Side-chain substitutions in a minibinder against a Sel1 repeat protein

The starting design is an 86-residue minibinder modelled with two helices and a loop resting against its target, a Sel1 repeat family protein from a Rhodospirillales bacterium. Both the structures and the effects described here are computed, and none has been checked by experiment.

Target: MDRGPDSRLILASTRLGRMHMTNPDTAYSKIRSAAEQGDAAAQSDLSVMLSKGYGAPRNYKLAFSWCKLSAVQGNARAQCNLGVKYYEGKGVEKDYVRAHMWLNISARNGVEGALRLQQVVAKMMSHTQIEKAQDWAGECIKKNYKGF

Starting design: MTEEEFEKLVEQIENPEVREAVKILEKSPPESLELYLKAAIEGKLKLPPDDDPDAEVPSSLTYAMYLEEYVEKLKKKKSSSSDEEQ

The two are predicted to dock like this:
């Protein structure tokens, strides 16, 4: 789609899907190795691959774990994806407050579309839950993304 | 709109991801919700495929964003073309 928010989010998945089609075992191995060495971008990519089953069987719990490691290192796309995982409850217990919080943080870090996603998620939340998520976003940033 | 009326209209939506998108928006003001349901049933939105293996965001969230944006545009058009703002 040519409407801003989705085009940025789709690009990472399209890139990984193309790599998988071309060199499935090699792509996964290289990304996993870099992720294990602490590369935040590789951790984000590995999370997407595990969520989609590119190069390894789909594993939502493992995808969540890698996504969180990347998000805690400040990777803004991983912060957005972490919010989506909390919204879906895939690999982690569903939690709209944390979903809203991470989408807020991602939007602040410049991910196009994260603000609109946050607004859609907010429609499923009470005012008290939204206020809590906003407060937690501020605290999370102060703690360098730790403790949430 | 009653919960029974809402569920009846939601069943008319053929695409299950669009159904879920409307459910995400269920607590919207009644006038907006009616527009979401109308747009979803009539199929007026050009939506990306719901089986795209490269999508990182669930189709239902994407479709909810598209429905909301569409209705926002309808409300702006209705407001700007109306003589009855009062």
């Amino acid at each position: 789609m040519d409407r801003g928010p989705d085009s940025r989010l789709i690009l990472a998945s399209t890139r990984l899907g193309r790599m998988h089609m071309t060199n499935p075992d090699t792509a996964y191995s290289k990304i996993r190795s870099a992720a294990e060495q602490g590369d935040a971008a590789a951790q984000s990519d590995l999370s997407v691959m595990l969520s989609k089953g590119y190069g390894a069987p789909r594993n939502y719990k493992l995808a969540f774990s890698w996504c969180k490691l990347s998000a805690v290192q400040g990777n803004a796309r991983a912060q957005c994806n972490l919010g989506v995982k909390y919204y879906e409850g895939k690999g982690v217990e569903k939690d709209y407050v944390r979903a809203h919080m991470w989408l807020n943080i991602s939007a602040r870090n410049g991910v196009e579309g994260a603000l609109r996603l946050q607004q859609v998620v907010a429609k499923m939340m009470s005012h008290t839950q939204i206020e809590k998520a906003q407060d937690w976003a501020g605290e999370c940033i102060k703690k360098n993304y730790k403790g949430f | 709109m009653t919960e029974e009326e809402f569920e009846k209209l939601v069943e008319q939506i053929e695409n299950p991801e669009v159904r879920e998108a409307v459910k995400i928006l269920e607590k919207s003001p009644p006038e907006s919700l009616e527009l979401y349901l109308k747009a979803a049933i009539e199929g007026k939105l050009k939506l990306p495929p719901d089986d795209d293996p490269d999508a990182e965001v669930p189709s239902s969230l994407t479709y909810a964003m598209y429905l909301e944006e569409y209705v926002e545009k309808l409300k702006k058009k209705k407001s700007s073309s109306s003589d009855e703002e009062q």

The binder's second helix places I24 against target M124 and L25 against target K123. Its loop, from A55 to P58, passes over target K52, V48, L117 and E88. From its fourth helix, L61 meets target Y87, L117 and V120, M65 lies against target R116 and L117, and E68 and E72 pair with basic target side chains. Each round alters the baseline, the best design so far, and is compared with it.

Round 1, E56D/Y66K, scores level with the baseline. Binder E56 rested against target V48, whereas the shorter aspartate, in a shifted pose, hydrogen-bonds to target S51 and N81 and forms a salt bridge with K85. Binder position 66 loses its hydrogen bond to target D6. Gains and losses may cancel, and neither substitution is kept.

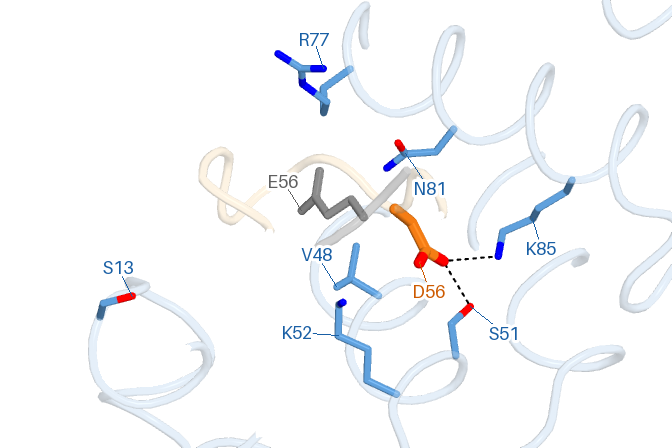
E56D near target V48, S51, N81 and K85, with the old side chain gray, the new one orange and target residues blue. In every panel, a dashed line is a polar contact in that particular model; the discussion ignores those that don't recur across predictions.

In round 2, P53K/A55G is predicted to be harmless but no improvement. Binder position 53 only grazes the target as either proline or lysine, and G55 lacks the backbone hydrogen bond that A55 made to target K52. The pose moves, bringing binder D54 to target R15 and L16, but the starting design remains the baseline.

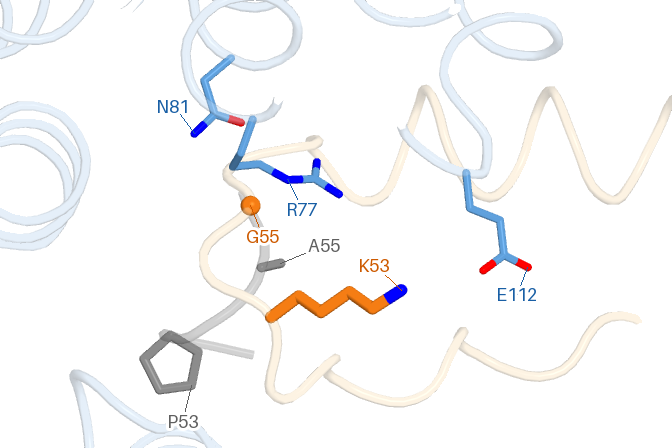
P53K/A55G near target R77, N81 and E112, with the old binder laid onto the new pose.

Round 3, T62I/E68M, gives a much better predicted binder. Position 62 has no stable contact with the target before or after. At 68, methionine gives up the salt bridges to target R116 and K123 and lies along R116, while binder A64 gains contact with target V120. Arginine and lysine have long hydrocarbon stems, which may suit a flexible nonpolar partner here, although I62 could contribute from within the binder. Both substitutions enter the baseline.

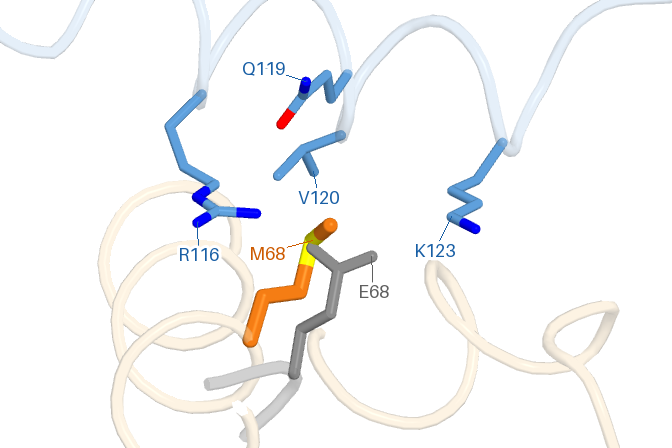
E68M beside target R116, Q119, V120 and K123.

Round 4 introduces V57E/Y63R, which is strongly disfavored by the calculation and rejected. The variant cannot be placed reliably on the target. Binder V57 had touched target L117, and a carboxylate is a plausible misfit beside that leucine. Y63 had no lasting target contact, but replacing it could disturb the binder's own fold.

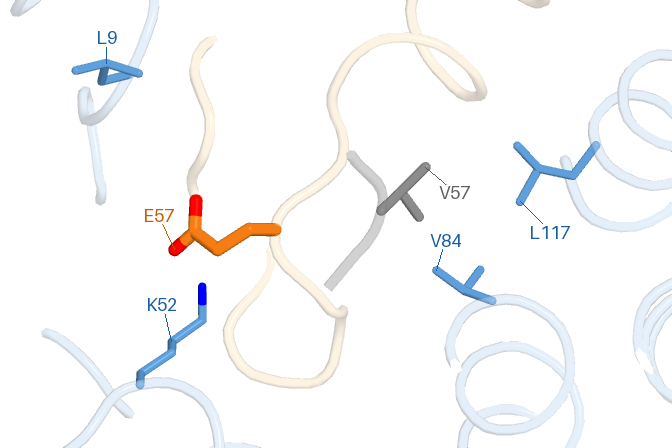
V57E near target V84 and L117, with the variant laid onto the earlier pose.

L25K, in round 5, is expected to hurt badly, and again no dependable pose emerges. The binder's leucine lay against target K123. A lysine there replaces a nonpolar contact with a positive charge close to another, which probably explains the loss. L25 stays.

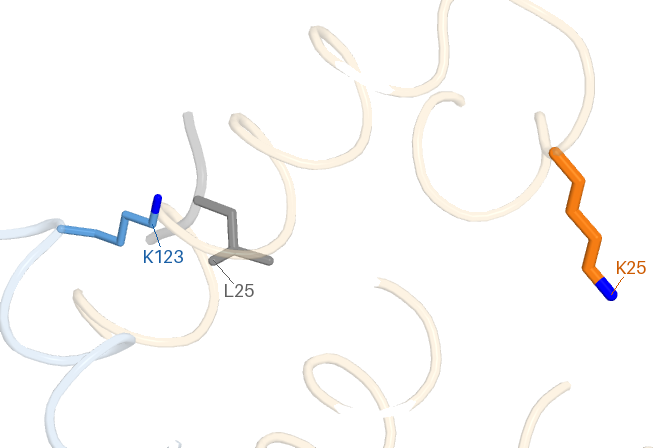
L25K beside target K123, with the variant laid onto the earlier pose.

Round 6 makes A55G alone, and it is predicted to be helpful. In this baseline A55 only brushes target K52, while glycine forms a backbone hydrogen bond to it. As the pose adjusts, binder D51 gains a salt bridge with target R116, and binder P53 meets target R77 and the backbone of R15. Glycine's conformational freedom may let the loop settle. Its neutral showing in round 2 came with P53K and an earlier baseline, so the benefit appears to depend on context. G55 is carried forward.

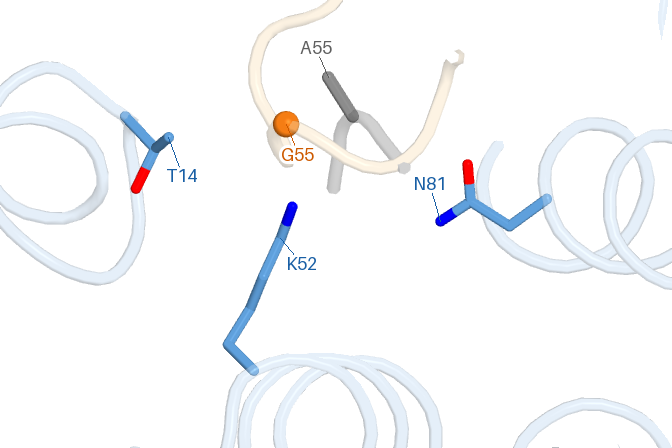
A55G near target T14, K52 and N81.

The pair I24E/M65A in round 7 scores below the baseline and is dropped. Binder position 24 trades nonpolar contact with target M124 for a hydrogen bond to target Y87. Binder M65 spanned target R116, L117 and V120, but alanine reaches only R116. Both changes remove hydrophobic contact, and either could account for the decline.

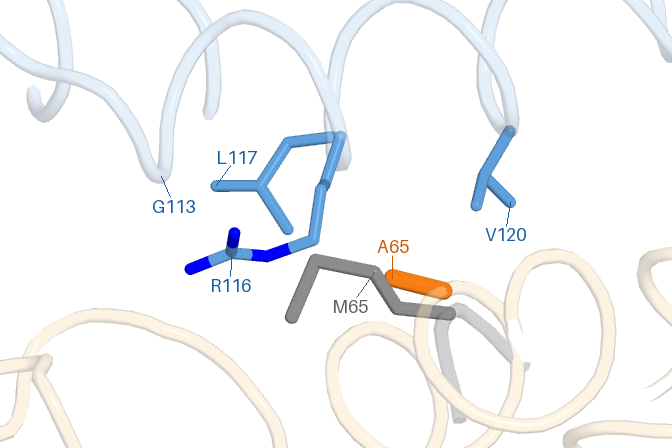
M65A facing target G113, R116, L117 and V120.

Round 8, I24E/P58R, yields a far poorer predicted binder, with no trustworthy placement on the target. The baseline, which is retained, has binder I24 against target M124 and P58 against target E88. Arginine might seem a natural partner for E88, but the proline may be needed to shape the loop. Its part cannot be separated from that of I24E.

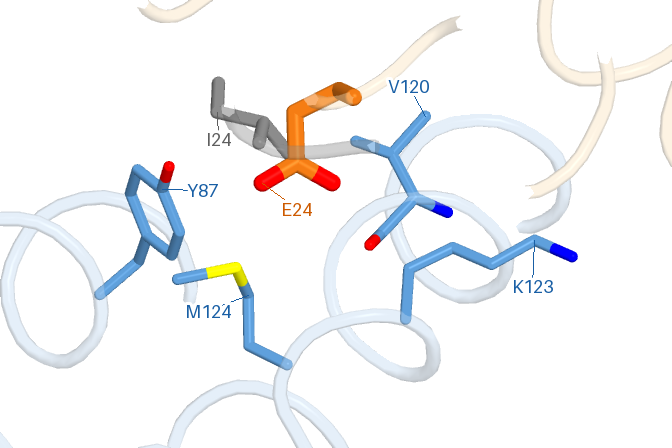
I24E near target Y87, V120, K123 and M124, with the variant laid onto the earlier pose.

In round 9, L25F is predicted to make little difference. Phenylalanine lies against target K123 as leucine did. Binder I24 gains contact with target V120, while binder M68 loses K123. Read alongside L25K, this suggests that the position needs nonpolar character more than an exact shape. The baseline keeps leucine.

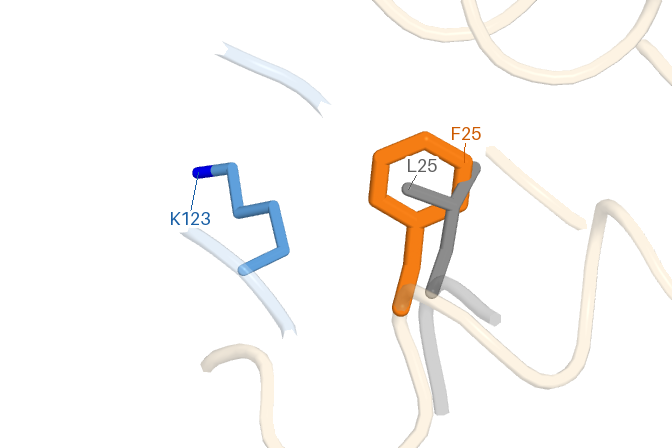
L25F beside target K123.

Round 10, E56R/P58H, scores far below the baseline and is discarded. By now binder E56 touches target V48 and N81, hydrogen-bonds to S51 and pairs with K85. Arginine exchanges all this for a hydrogen bond to the backbone of target E112, while H58 still touches target E88. The pose shifts, and the contacts of binder D51 and P53 disappear. Charge reversal near K85 is a likely cause, since aspartate was tolerated in round 1, though losing the proline may also matter.

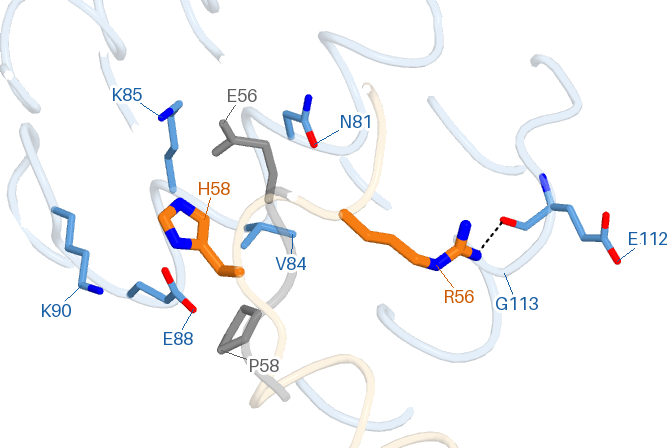
E56R/P58H near target N81, K85, E88 and E112.

L33F/V57P, in round 11, is predicted to be very harmful and is not adopted. Binder position 33 makes no consistent target contact with either side chain, and P57 loses the valine's contact with target L117. The binder moves, gaining some contacts elsewhere but losing those of D51 and P53. Proline may force an unsuitable bend in the loop, or phenylalanine may crowd the binder's interior.

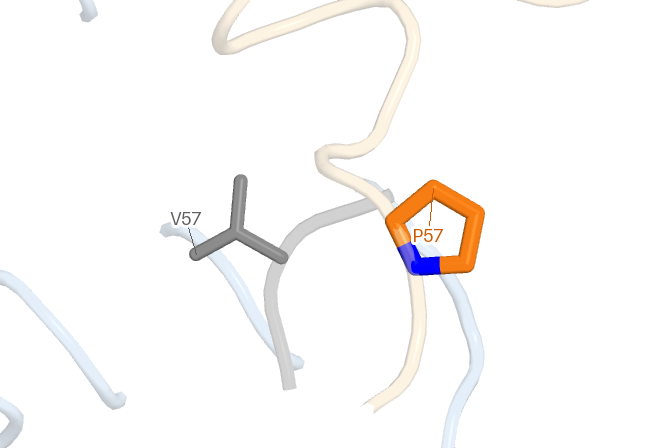
V57P with the old binder laid onto the new pose and no target residue close enough to draw.

Round 12, L45I/M65Y, is favored by the calculation and becomes the baseline. Binder position 45 makes no stable target contact in either form. Y65 keeps the methionine's contacts with target R116 and V120 but not L117. An aromatic ring can lie well against an arginine, which may help, but the contacts alone do not explain the gain, and neither substitution is tested separately.

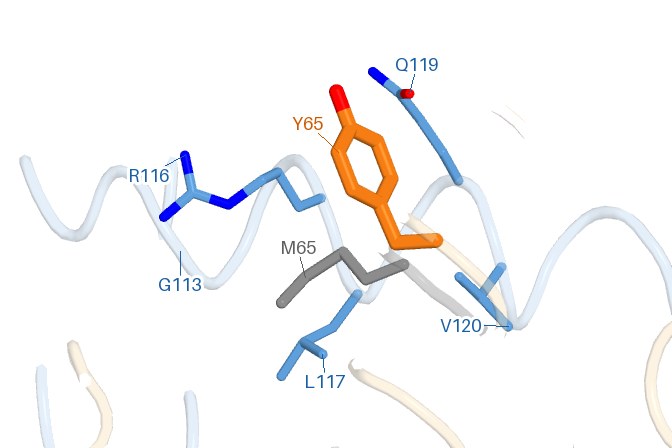
M65Y beside target R116, L117 and V120.

In round 13, D54A/Y65F is a much poorer predicted binder and is set aside. Binder D54 lay against target V48 and R77 and hydrogen-bonded to N81, whereas alanine makes only a backbone hydrogen bond to target K52. F65 retains target R116 but loses V120. The pose changes, separating binder D51 from R116 and P53 from R77. The missing aspartate, the missing hydroxyl or both could be responsible.

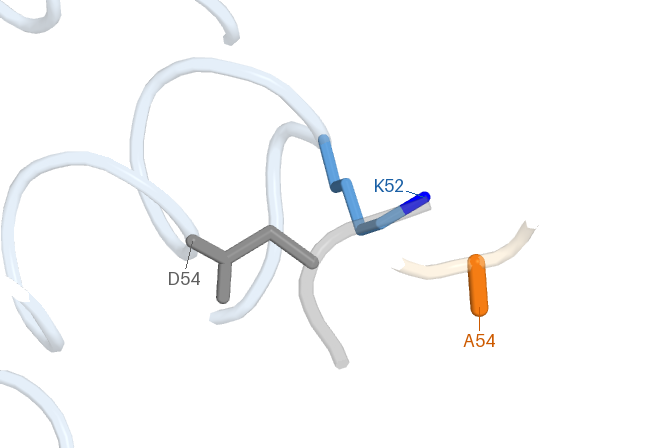
D54A near target K52, with the old binder laid onto the new pose.

Round 14 tests V57L, which is expected to hurt. Leucine touches target L117 just as valine does, so the contacts offer no clear reason. The site may have limited room, or the loop may prefer valine's branching next to the backbone, ideas compatible with the paired results for glutamate and proline. V57 remains.

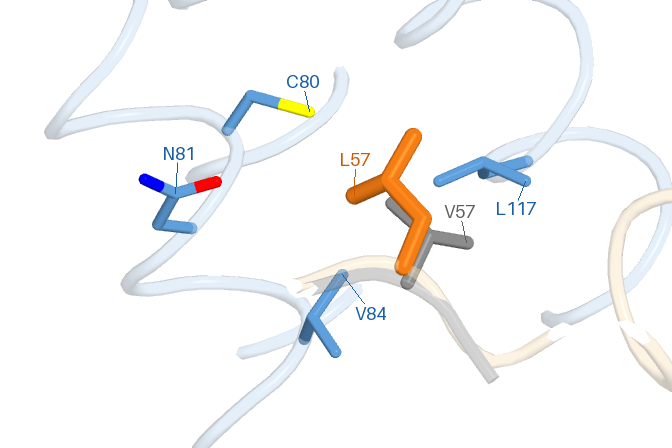
V57L among target C80, N81, V84 and L117.

D54P, in round 15, is heavily disfavored by the calculation, and the baseline stands. Proline loses the aspartate's contacts with target V48 and N81 and only skims R77. As with alanine, the pose shifts, and binder D51 and P53 leave target R116 and R77. This single substitution supports the inference that D54 anchors the loop, although proline also constrains the backbone.

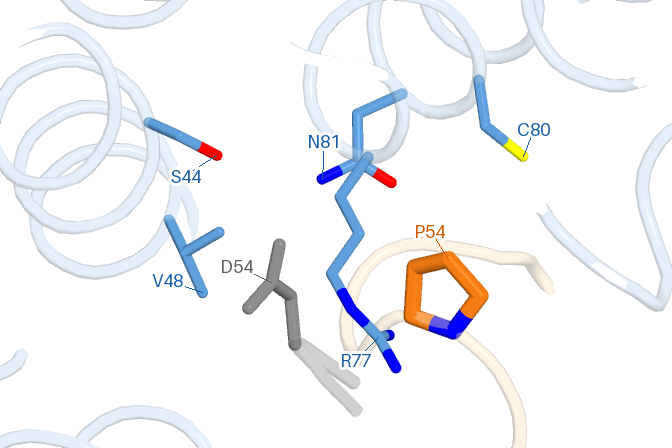
D54P near target V48, R77 and N81.

Round 16, Y66A/M68E, is a poorer predicted binder and is not kept. Binder Y66 had only glancing contact with target R116, and alanine has no steady contact. M68 lay across target V120 and K123, while glutamate offers just a salt bridge to K123. Together with round 3, this suggests that nonpolar contact is worth more here than charge pairing, though position 68 never changes alone.

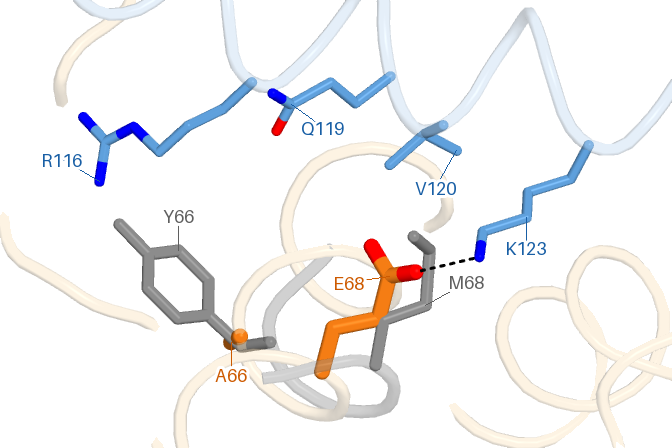
Y66A/M68E near target R116, Q119, V120 and K123.

The best design is that of round 12, carrying L45I/A55G/T62I/M65Y/E68M. It is a far better predicted binder than the starting design, and its interface is modelled with confidence.

Final design: MTEEEFEKLVEQIENPEVREAVKILEKSPPESLELYLKAAIEGKIKLPPDDDPDGEVPSSLIYAYYLMEYVEKLKKKKSSSSDEEQ

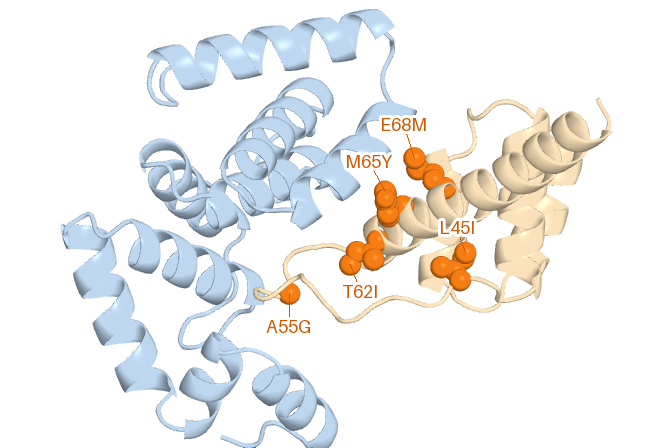
The final complex, with the target pale blue, the binder pale orange and side chains that differ from the start as orange spheres.

The predictions favor a binder that covers target Y87, L117, V120 and M124, and the stems of R116 and K123, with largely nonpolar side chains. Binder I24, L25, V57, L61, A64, Y65 and M68 provide this surface, although L61 and A64 were never varied. Position 25 accepts leucine or phenylalanine, and position 57 prefers valine even to leucine. The evidence for isoleucine at 24, tyrosine at 65 and methionine at 68 comes only from paired substitutions.

On the target's more polar side, the calculation favors an acidic binder loop, with D51 paired to target R116, D54 hydrogen-bonded to N81, a flexible G55 beside K52 and an acid at 56 facing K85. Binder P53 and P58 rest against target R77 and E88. The changes to avoid are lysine at 25 and proline at 54 and, less certainly, charges at 24, 57 or 68, a positive charge at 56, alanine at 54 or 65, proline at 57 and loss of the proline at 58.